How does an antibody grip a surface crowded with arginines? That is the chemical problem posed by this site on a DUF192 domain-containing protein from Streptomyces, where long, flexible, positively charged side chains mingle with acidic and hydrophobic ones. All structures and effects here come from computer predictions of the interface, not from measurement.

Target: MPMLTTPETPHPVPLEVARSAQSRRRGLLGRDGIDGALLLSPASAVHTLGMRFPIDVAYLDRTLRVMAVRTMPPGRVGLPRPGARHVLEAEAGAMERWGIRPGVRVGIRDP

Starting antibody Fv: VH: QVQLVQSGAEVKKPGASVKVSCKAFGYTFTDYYMHWVRQAPGQGLEWVGWILLGNGETNYAQKFQGRVTMTRDTSISTAYMELSRLRSDDTAVYYCARQDSIRPGLDIWGQGTMVTVSS VL: DIQMTQSPSSVSASVGDRVTIACRASESIEYHLNWYQQRPGKAPQLLIWAATNLQSGVPSRFSGSGSGTDFTLTINSLQPEDFATYYCQQDGPKTSTFGGGTKLEIK

Predicted starting complex, target first:
């Protein structure tokens, strides 16, 4: 299982990766939470229509640098962000705990 | 097996254009960038540009702006680089190389295509 | 554009030696630095990605270090097959740049 890394978090975070159109559209639908994070790639927008819990959303450029972070309640639609290539999703509050904020570069480590 | 196979060597006159192809095998083509990198005889590597194979977005090195066009045909998993208004200093081996859209690094390279520009 | 300066331009060493190759960026590129090996007559091969991560299948005698502007590739026990030219590459949000290369010759 791939792991998400940040400069500030000493322990890597479990990471799921969604690349197919179907898995990107599904996202976290049908879940009551996530242990770790979900990366949608490619993606420049996100919605929470049909979601059961609020999420933190980080928009990433092609180098995995955080462009913006938002907390989104269920039932919302986010507009595409110019320059975003990936969207990282986690439970609300997780991005702050992990130090994920604009300007931070995240990483992906293989098992 | 994962590999990139490029079109054969080309000899061109100054002012002409060349189009090099790069066919991908053994992986999901649209999950990747395709970079083009050239190497003049006896010289180092020079980055030409990339194309994001899923949507066709491109970025080129400044010195090639206006002379290079990168395209792809996803139905046959093939990327192309076309360089126009050729000069003798465009003589080089041209490589295609892939980059996973979520990880850095050019992890698989084509065999290279020699393009010779001479009078 | 970001300039990448490699040093030395060439180095001679013996089998078993430790060799270091430096790469310097004209401005901070954080961790956006990859290392490649190119053997004579061959296409380059990825060694290290994101400054410190060893590519799958690359021998553990290779390692990368550094961040910001100063980076190092280290070969801890030089083998005959390590005769090659080594390149660093910065890979930014839009564009990329290679260093000038370091030719490693085996005595």
């Amino acid at each position: 299982m791939p792991m998400l890394t940040t400069p500030e978090t000493p322990h890597p975070v479990p990471l799921e990766v969604a690349r197919s159109a179907q898995s990107r559209r599904r996202g976290l639908l049908g879940r009551d939470g996530i242990d770790g994070a979900l990366l949608l790639s490619p993606a420049s927008a996100v919605h929470t229509l049909g979601m059961r819990f609020p999420i933190d959303v980080a928009y990433l450029d092609r180098t995995l640098r955080v462009m913006a972070v938002r907390t989104m309640p269920p039932g919302r639609v986010g507009l595409p962000r110019p320059g975003a290539r990936h969207v990282l999703e986690a439970e609300a509050g997780a991005m702050e705990r992990w130090g994920i904020r604009p300007g931070v570069r995240v990483g992906i480590r293989d098992p | 097996q994962v590999q990139l196979v490029q079109s054969g060597a080309e000899v061109k006159k100054p002012g002409a254009s060349v189009k090099v192809s790069c066919k991908a095998f053994g992986y999901t083509f649209t999950d990747y960038y395709m970079h083009w990198v050239r190497q003049a005889p006896g010289q180092g590597l020079e980055w030409v540009g990339w194309i994001l194979l899923g949507n066709g977005e491109t970025n080129y090195a400044q010195k090639f702006q206006g002379r290079v066009t990168m395209t792809r045909d996803t139905s046959i998993s093939t990327a192309y680089m076309e360089l126009s208004r050729l000069r003798s200093d465009d003589t080089a081996v041209y490589y295609c190389a892939r980059q996973d859209s979520i990880r850095p690094g050019l992890d698989i390279w084509g065999q290279g295509t020699m393009v010779t520009v001479s009078s | 554009d970001i300039q990448m300066t490699q040093s030395p331009s060439s180095v001679s060493a013996s089998v078993g030696d430790r060799v270091t190759i430096a790469c310097r960026a004209s401005e901070s590129i954080e961790y956006h630095l990859n290392w490649y090996q190119q053997r004579p007559g061959k296409a380059p091969q990825l060694l290290i990605w994101a400054a410190t991560n060893l590519q799958s299948g690359v021998p553990s005698r290779f390692s990368g270090s550094g961040s910001g502007t100063d980076f190092t590739l280290t070969i801890n026990s030089l083998q005959p097959e390590d005769f090659a030219t080594y390149y660093c590459q910065q890979d930014g949000p839009k564009t990329s740049t290679f260093g000038g290369g370091t030719k490693l010759e085996i005595k």

Numbering is sequential along each chain. Binder residues are marked VH or VL, and unmarked residues belong to the target. Each mutant is made from, and compared with, the best design so far, called the baseline.

## VH E57R

Problem: Is predicted binding stronger or weaker with VH E57R, in CDR-H2?

Solution: Far weaker. VH Glu57 forms a salt bridge with Arg85, and the mutant has no reliable pose. Reversing the charge probably turns attraction into repulsion.

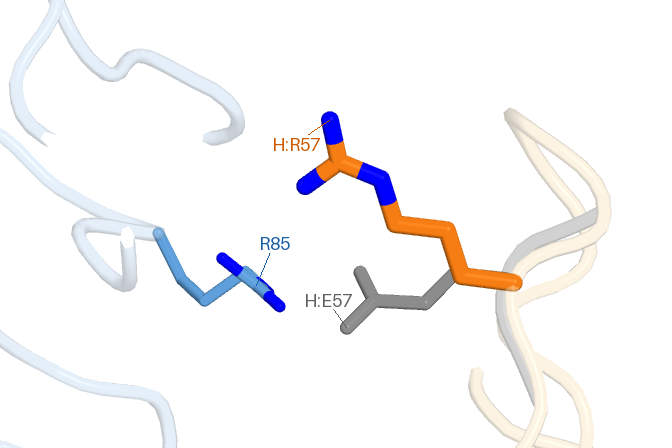
VH E57R is overlaid on the baseline pose, with the old side chain gray, the new one orange and the target's Arg85 blue. Each close-up shows one of several predicted models, with close polar atoms joined by dashes; only those that persist from model to model count as bonds in the text.

## VH S101T and I102D

Problem: Is modelled binding impaired by VH S101T and I102D, in CDR-H3?

Solution: Yes, severely. VH Ser101 makes a backbone hydrogen bond with His86, while VH Ile102 nestles against Val17, Arg19, Leu39 and Ile108. The mutant cannot be placed reliably. Burying a carboxylate in this largely hydrophobic patch is probably costly, though the threonine may also contribute.

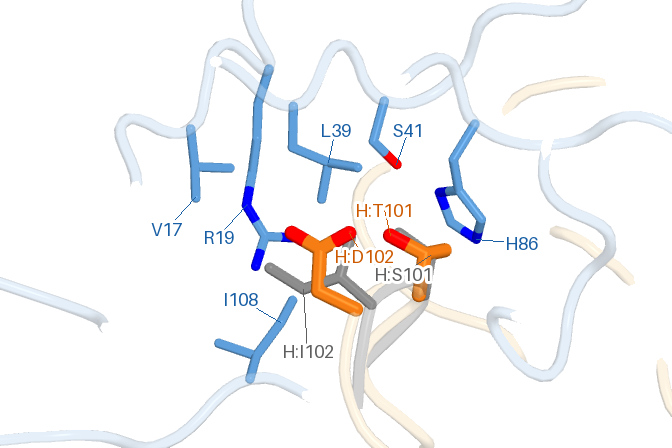
VH S101T and I102D are overlaid on the baseline pose near Val17, Leu39, His86 and Ile108.

## VL P93N

Problem: How does VL P93N, in CDR-L3, compare with the baseline in predicted affinity?

Solution: It falls far short. VL Pro93 rests against Thr63, and with asparagine the pose becomes uncertain. Proline restricts the backbone, so it may also hold this loop in shape.

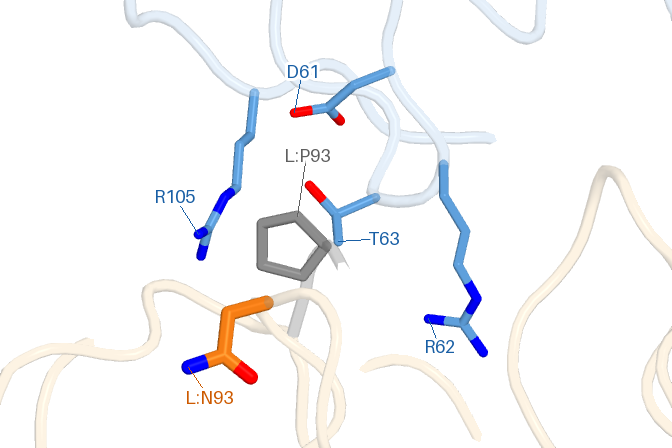
VL P93N is shown with Asp61, Arg62, Thr63 and Arg105.

## VH D31E and R103K

Problem: Stronger or weaker: which describes computed binding with VH D31E in CDR-H1 and VH R103K in CDR-H3?

Solution: Neither; it is about equal, and the baseline stays. VH Glu31 keeps the aspartate's packing and salt bridge with Arg19 and adds a backbone hydrogen bond to it. VH Lys103 loses the arginine's salt bridge with Asp110. The gain and loss may cancel.

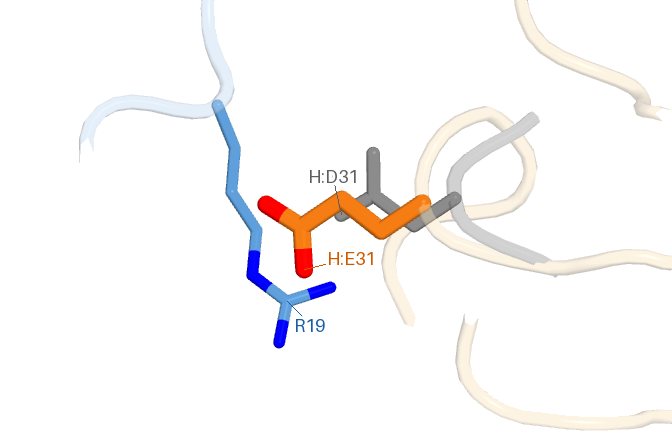
VH D31E is shown with Arg19.

## VH R103L

Problem: Does VH R103L impair predicted binding?

Solution: Yes. Leucine cannot replace the salt bridge from VH Arg103 to Asp110, and the pose is uncertain. Since lysine is tolerated alongside VH D31E, a positive charge may help here even without a steady contact.

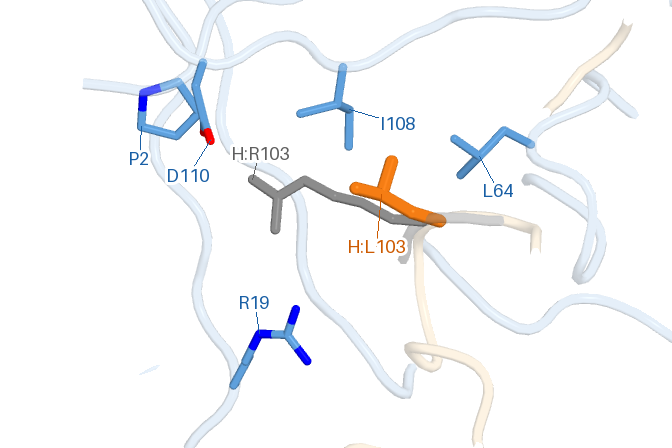
VH R103L is shown with Leu64, Ile108 and Asp110.

## VH Y33Q and VL D91Q

Problem: How does modelled affinity compare after VH Y33Q in CDR-H1 and VL D91Q in CDR-L3?

Solution: It falls far below the baseline. Both original residues hold Arg62, VH Tyr33 by packing and a hydrogen bond, VL Asp91 by a salt bridge. Glutamines offer neither an aromatic face nor a charge, which may explain why no dependable pose emerges. The two effects cannot be separated here.

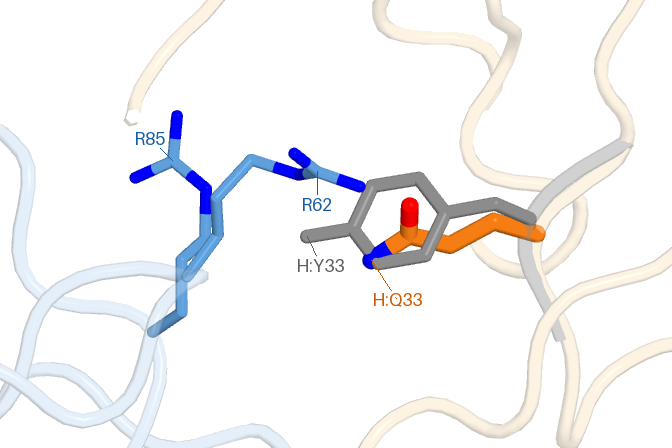
VH Y33Q is overlaid on the baseline pose near Arg62 and Arg85.

## VL P93S

Problem: Should we expect stronger or weaker binding from VL P93S?

Solution: Far weaker, by prediction. Serine removes the ring that lies against Thr63, and the mutant's placement is unclear. Its small size makes crowding unlikely, pointing again to proline's rigidity or packing.

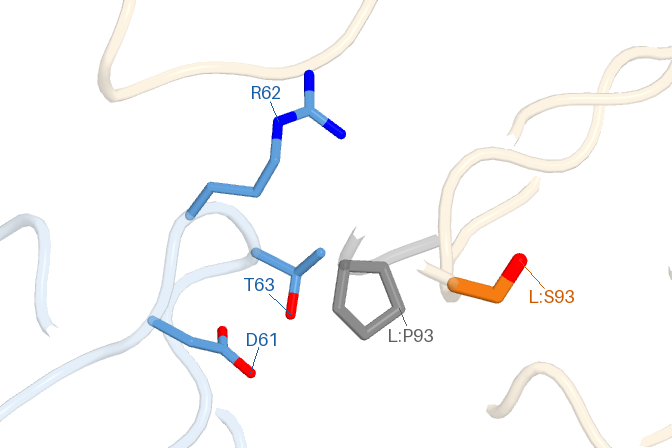
VL P93S is overlaid on the baseline pose near Asp61, Arg62 and Thr63.

## VH L52D

Problem: Is computed binding impaired by VH L52D, in CDR-H2?

Solution: Not at all; it is enhanced, and this mutant becomes the baseline. VH Leu52 only grazes Arg85, whereas aspartate forms a salt bridge with it, the likely source of the gain. Elsewhere, VH Asp31 adds a backbone hydrogen bond with Arg19, and VH Arg103 gains a hydrogen bond to the backbone of Ile108.

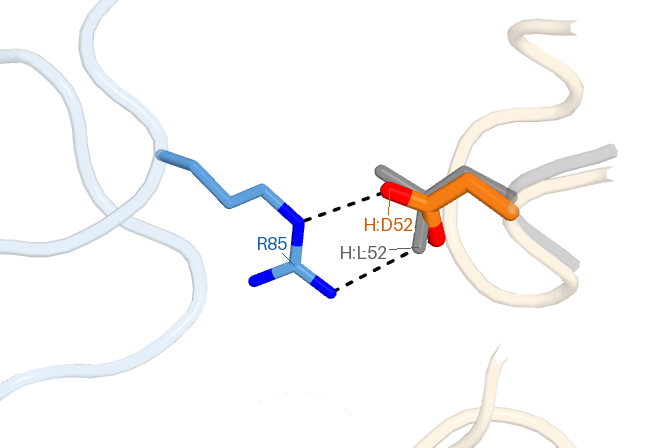
VH L52D is shown with Arg85.

## VL H32N

Problem: Where does VL H32N, in CDR-L1, stand in predicted affinity?

Solution: It outperforms the baseline and is carried forward. VL His32 leans against Arg105, while asparagine hydrogen-bonds to it. The compact amide may fit beside this arginine better than the ring does.

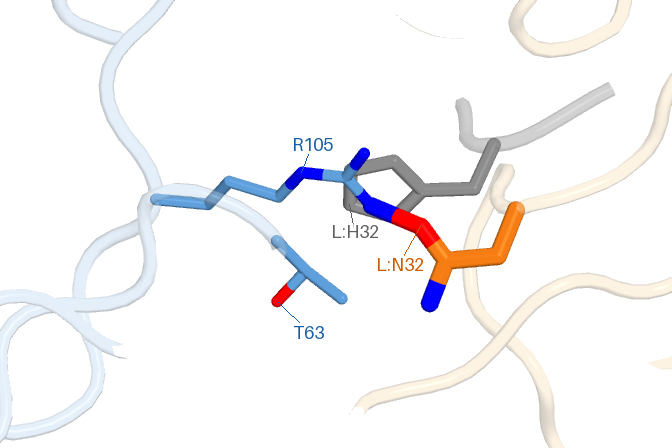
VL H32N is shown with Thr63 and Arg105.

## VH D52E and Q99E

Problem: Is modelled binding stronger or weaker with VH D52E plus VH Q99E, in CDR-H3?

Solution: Far weaker, and the contacts do not explain it. VH Glu52 keeps the salt bridge with Arg85, which VH Glu57 now bridges too, and VH Glu99 turns a hydrogen bond with Arg62 into a salt bridge. Extra charge pairs do not guarantee a better design.

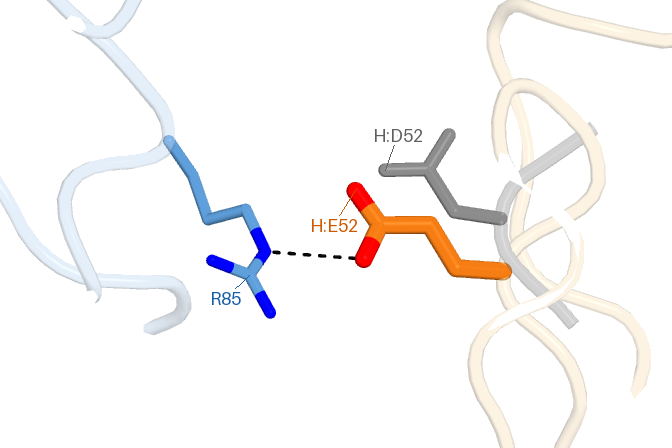
VH D52E is shown with Arg85.

## VL G92Q

Problem: Does predicted binding suffer with VL G92Q, in CDR-L3?

Solution: Yes. The glycine's backbone hydrogen bond with Arg62 survives, but VH Ser101 loses a hydrogen bond that it makes to Arg19 in the baseline. Glycine may permit a loop geometry that a larger residue disturbs.

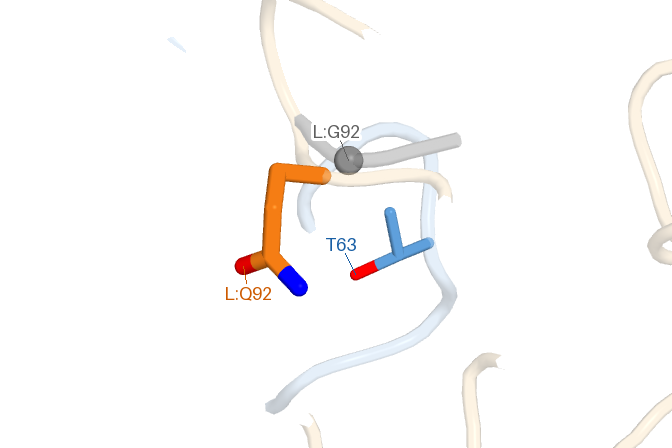
VL G92Q is shown with Thr63.

## VL Y31H

Problem: How does VL Y31H, in CDR-L1, compare in computed affinity?

Solution: It matches the baseline closely and is not kept. VL Tyr31 lies against Arg105, which histidine hardly reaches, so this packing seems to contribute little.

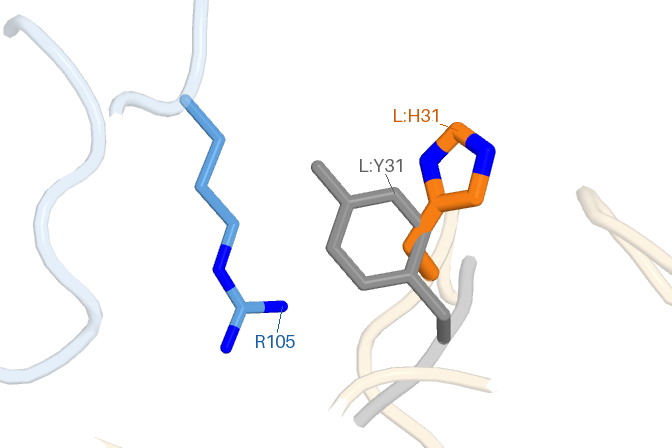
VL Y31H is shown with Arg105.

## VH S101D and I102A

Problem: Which word fits predicted binding with VH S101D and I102A, stronger or weaker?

Solution: Weaker, by a wide margin. In the baseline, VH Ser101 hydrogen-bonds with Arg19 and His86, and VH Ile102 sits against Arg19, Leu39 and Ile108. The mutant has no trustworthy pose. Alanine probably leaves the patch underfilled, and aspartate may fit poorly in serine's place; either could be responsible.

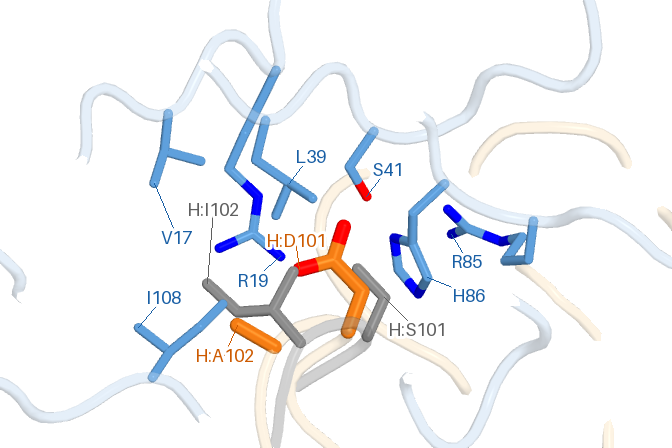
VH S101D and I102A are overlaid on the baseline pose near Arg19, Leu39, His86 and Ile108.

## VL D91G

Problem: Is modelled binding impaired by VL D91G?

Solution: Yes. The salt bridge with Arg62 gives way to a glancing contact. Hydrogen bonds from VH Ser101 to Arg19 and VL Asn32 to Arg105 also disappear, as does the packing of VL Pro93 against Thr63. The aspartate may therefore help seat the whole interface.

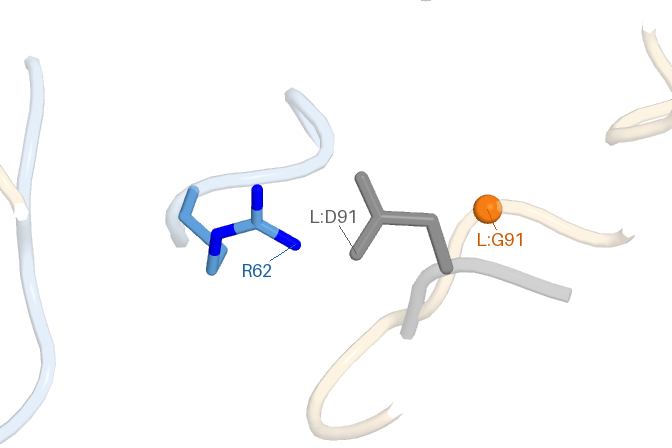
VL D91G is shown with Arg62.

## VH G54V and VL N32V

Problem: How does predicted affinity compare with VH G54V in CDR-H2 and VL N32V in CDR-L1?

Solution: The mutant surpasses the baseline and replaces it. VH Gly54 has no lasting contact, whereas valine packs against Pro42. VL Val32 trades the hydrogen bond with Arg105 for packing. VL Glu30 gains a backbone hydrogen bond with Arg105, while VL Pro93 loosens from Thr63. Added nonpolar contact plausibly helps, but neither valine can be credited alone.

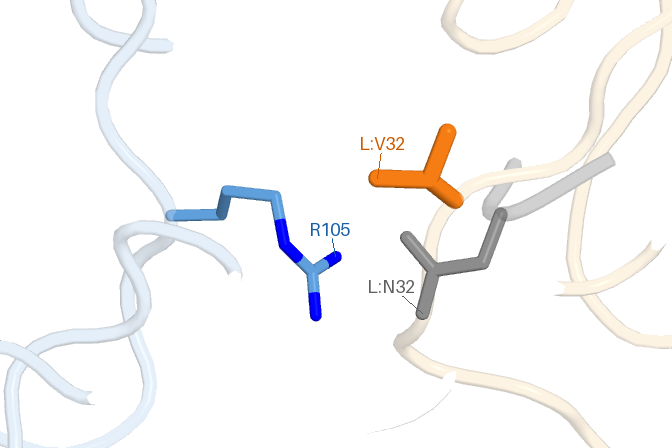
VL N32V is shown with Arg105.

## VH I102R and R103T

Problem: Do VH I102R and R103T make computed binding stronger or weaker?

Solution: Far weaker. A charged side chain replaces the isoleucine that covers Val17, Leu39 and Ile108, and threonine cannot form the salt bridge with Asp110. The pose is unresolved, and both changes may contribute.

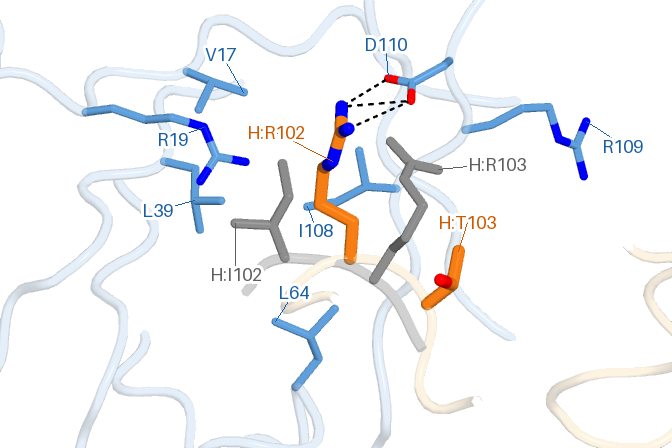
VH I102R and R103T are shown with Val17, Leu39, Ile108 and Asp110.

## VL P93D

Problem: Does VL P93D impair predicted binding?

Solution: Yes. VL Pro93 now only brushes Asp61, Arg62 and Thr63. Aspartate adds a backbone hydrogen bond with Arg62 but brings its negative charge close to Asp61. VL Glu30 also exchanges its backbone hydrogen bond with Arg105 for a salt bridge. Repulsion may add to the loss of proline's rigidity, which all the replacements here share.

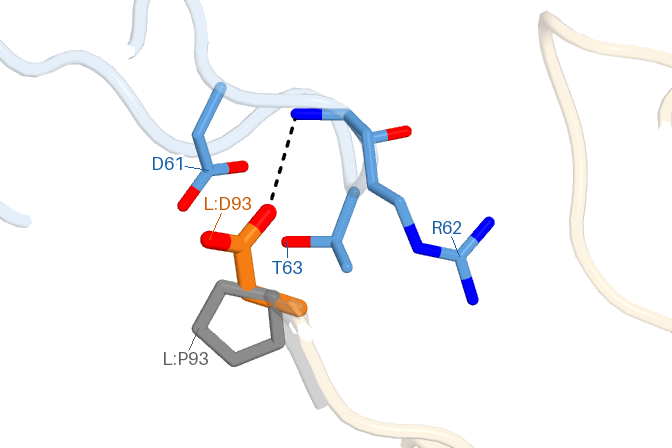
VL P93D is shown with Asp61, Arg62 and Thr63.

## VH S101W

Problem: How does VH S101W fare against the baseline in modelled affinity?

Solution: It falls far short. Tryptophan keeps the backbone hydrogen bond with His86 and presses against Ser41 and Pro42, but gives up serine's hydrogen bond to Arg19. VH Asp31 loses its backbone hydrogen bond with Arg19, and VH Val54 its contact with Pro42. The bulky ring seems to displace more than it supplies.

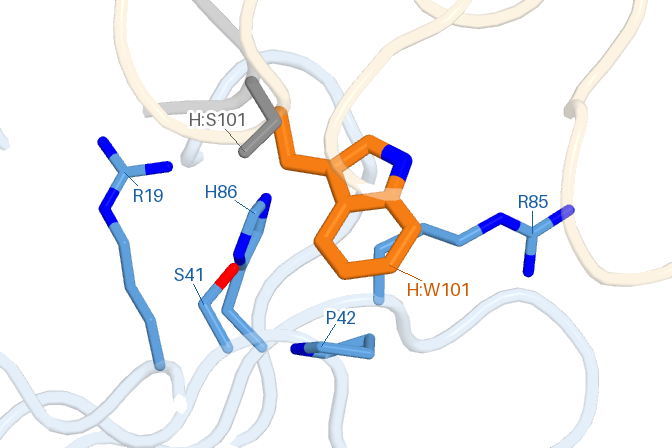
VH S101W is shown with Arg19, Ser41, Pro42 and His86.

## The overall best design

The best design carries VH L52D, VH G54V and VL H32V, and its predicted binding is far better than that of the start, with a confidently modelled interface.

Sequence: VH: QVQLVQSGAEVKKPGASVKVSCKAFGYTFTDYYMHWVRQAPGQGLEWVGWIDLVNGETNYAQKFQGRVTMTRDTSISTAYMELSRLRSDDTAVYYCARQDSIRPGLDIWGQGTMVTVSS VL: DIQMTQSPSSVSASVGDRVTIACRASESIEYVLNWYQQRPGKAPQLLIWAATNLQSGVPSRFSGSGSGTDFTLTINSLQPEDFATYYCQQDGPKTSTFGGGTKLEIK

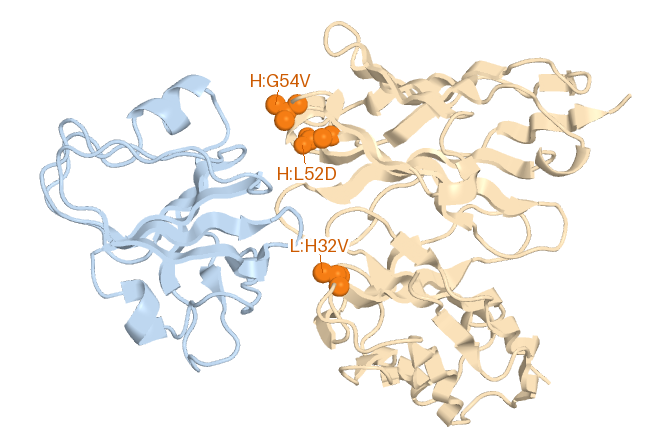
The final complex shows the target in pale blue and the binder in pale orange, with side chains that differ from the start as orange spheres.

What does this target want from a binder? The predictions favor well-placed acidic partners for its arginines: VH Asp31 and VH Asp100 for Arg19, VH Asp52 for Arg85, VL Asp91 for Arg62 and VL Glu30 for Arg65. Of these, single mutations support VH Asp52 and VL Asp91. Arg62 is further enclosed by aromatic VH Tyr33 and VH Trp50, with hydrogen bonds from VH Gln99 and VL Gly92.

They also favor hydrophobic VH Ile102 on the Val17, Leu39 and Ile108 patch, flanked by small, polar VH Ser101 and by positive VH Arg103 facing Asp110. Valines at VH 54 and VL 32 are favored as a pair, and VL Gly92 and VL Pro93 are best kept, probably for loop shape.

The predictions argue against like charges near Arg85 or Asp61, bulk at VH 101 and, on the evidence of double mutants, charged or very small residues at VH 102. Nor do they reward acid indiscriminately: glutamates at VH 52 and VH 99 together fare badly despite their salt bridges.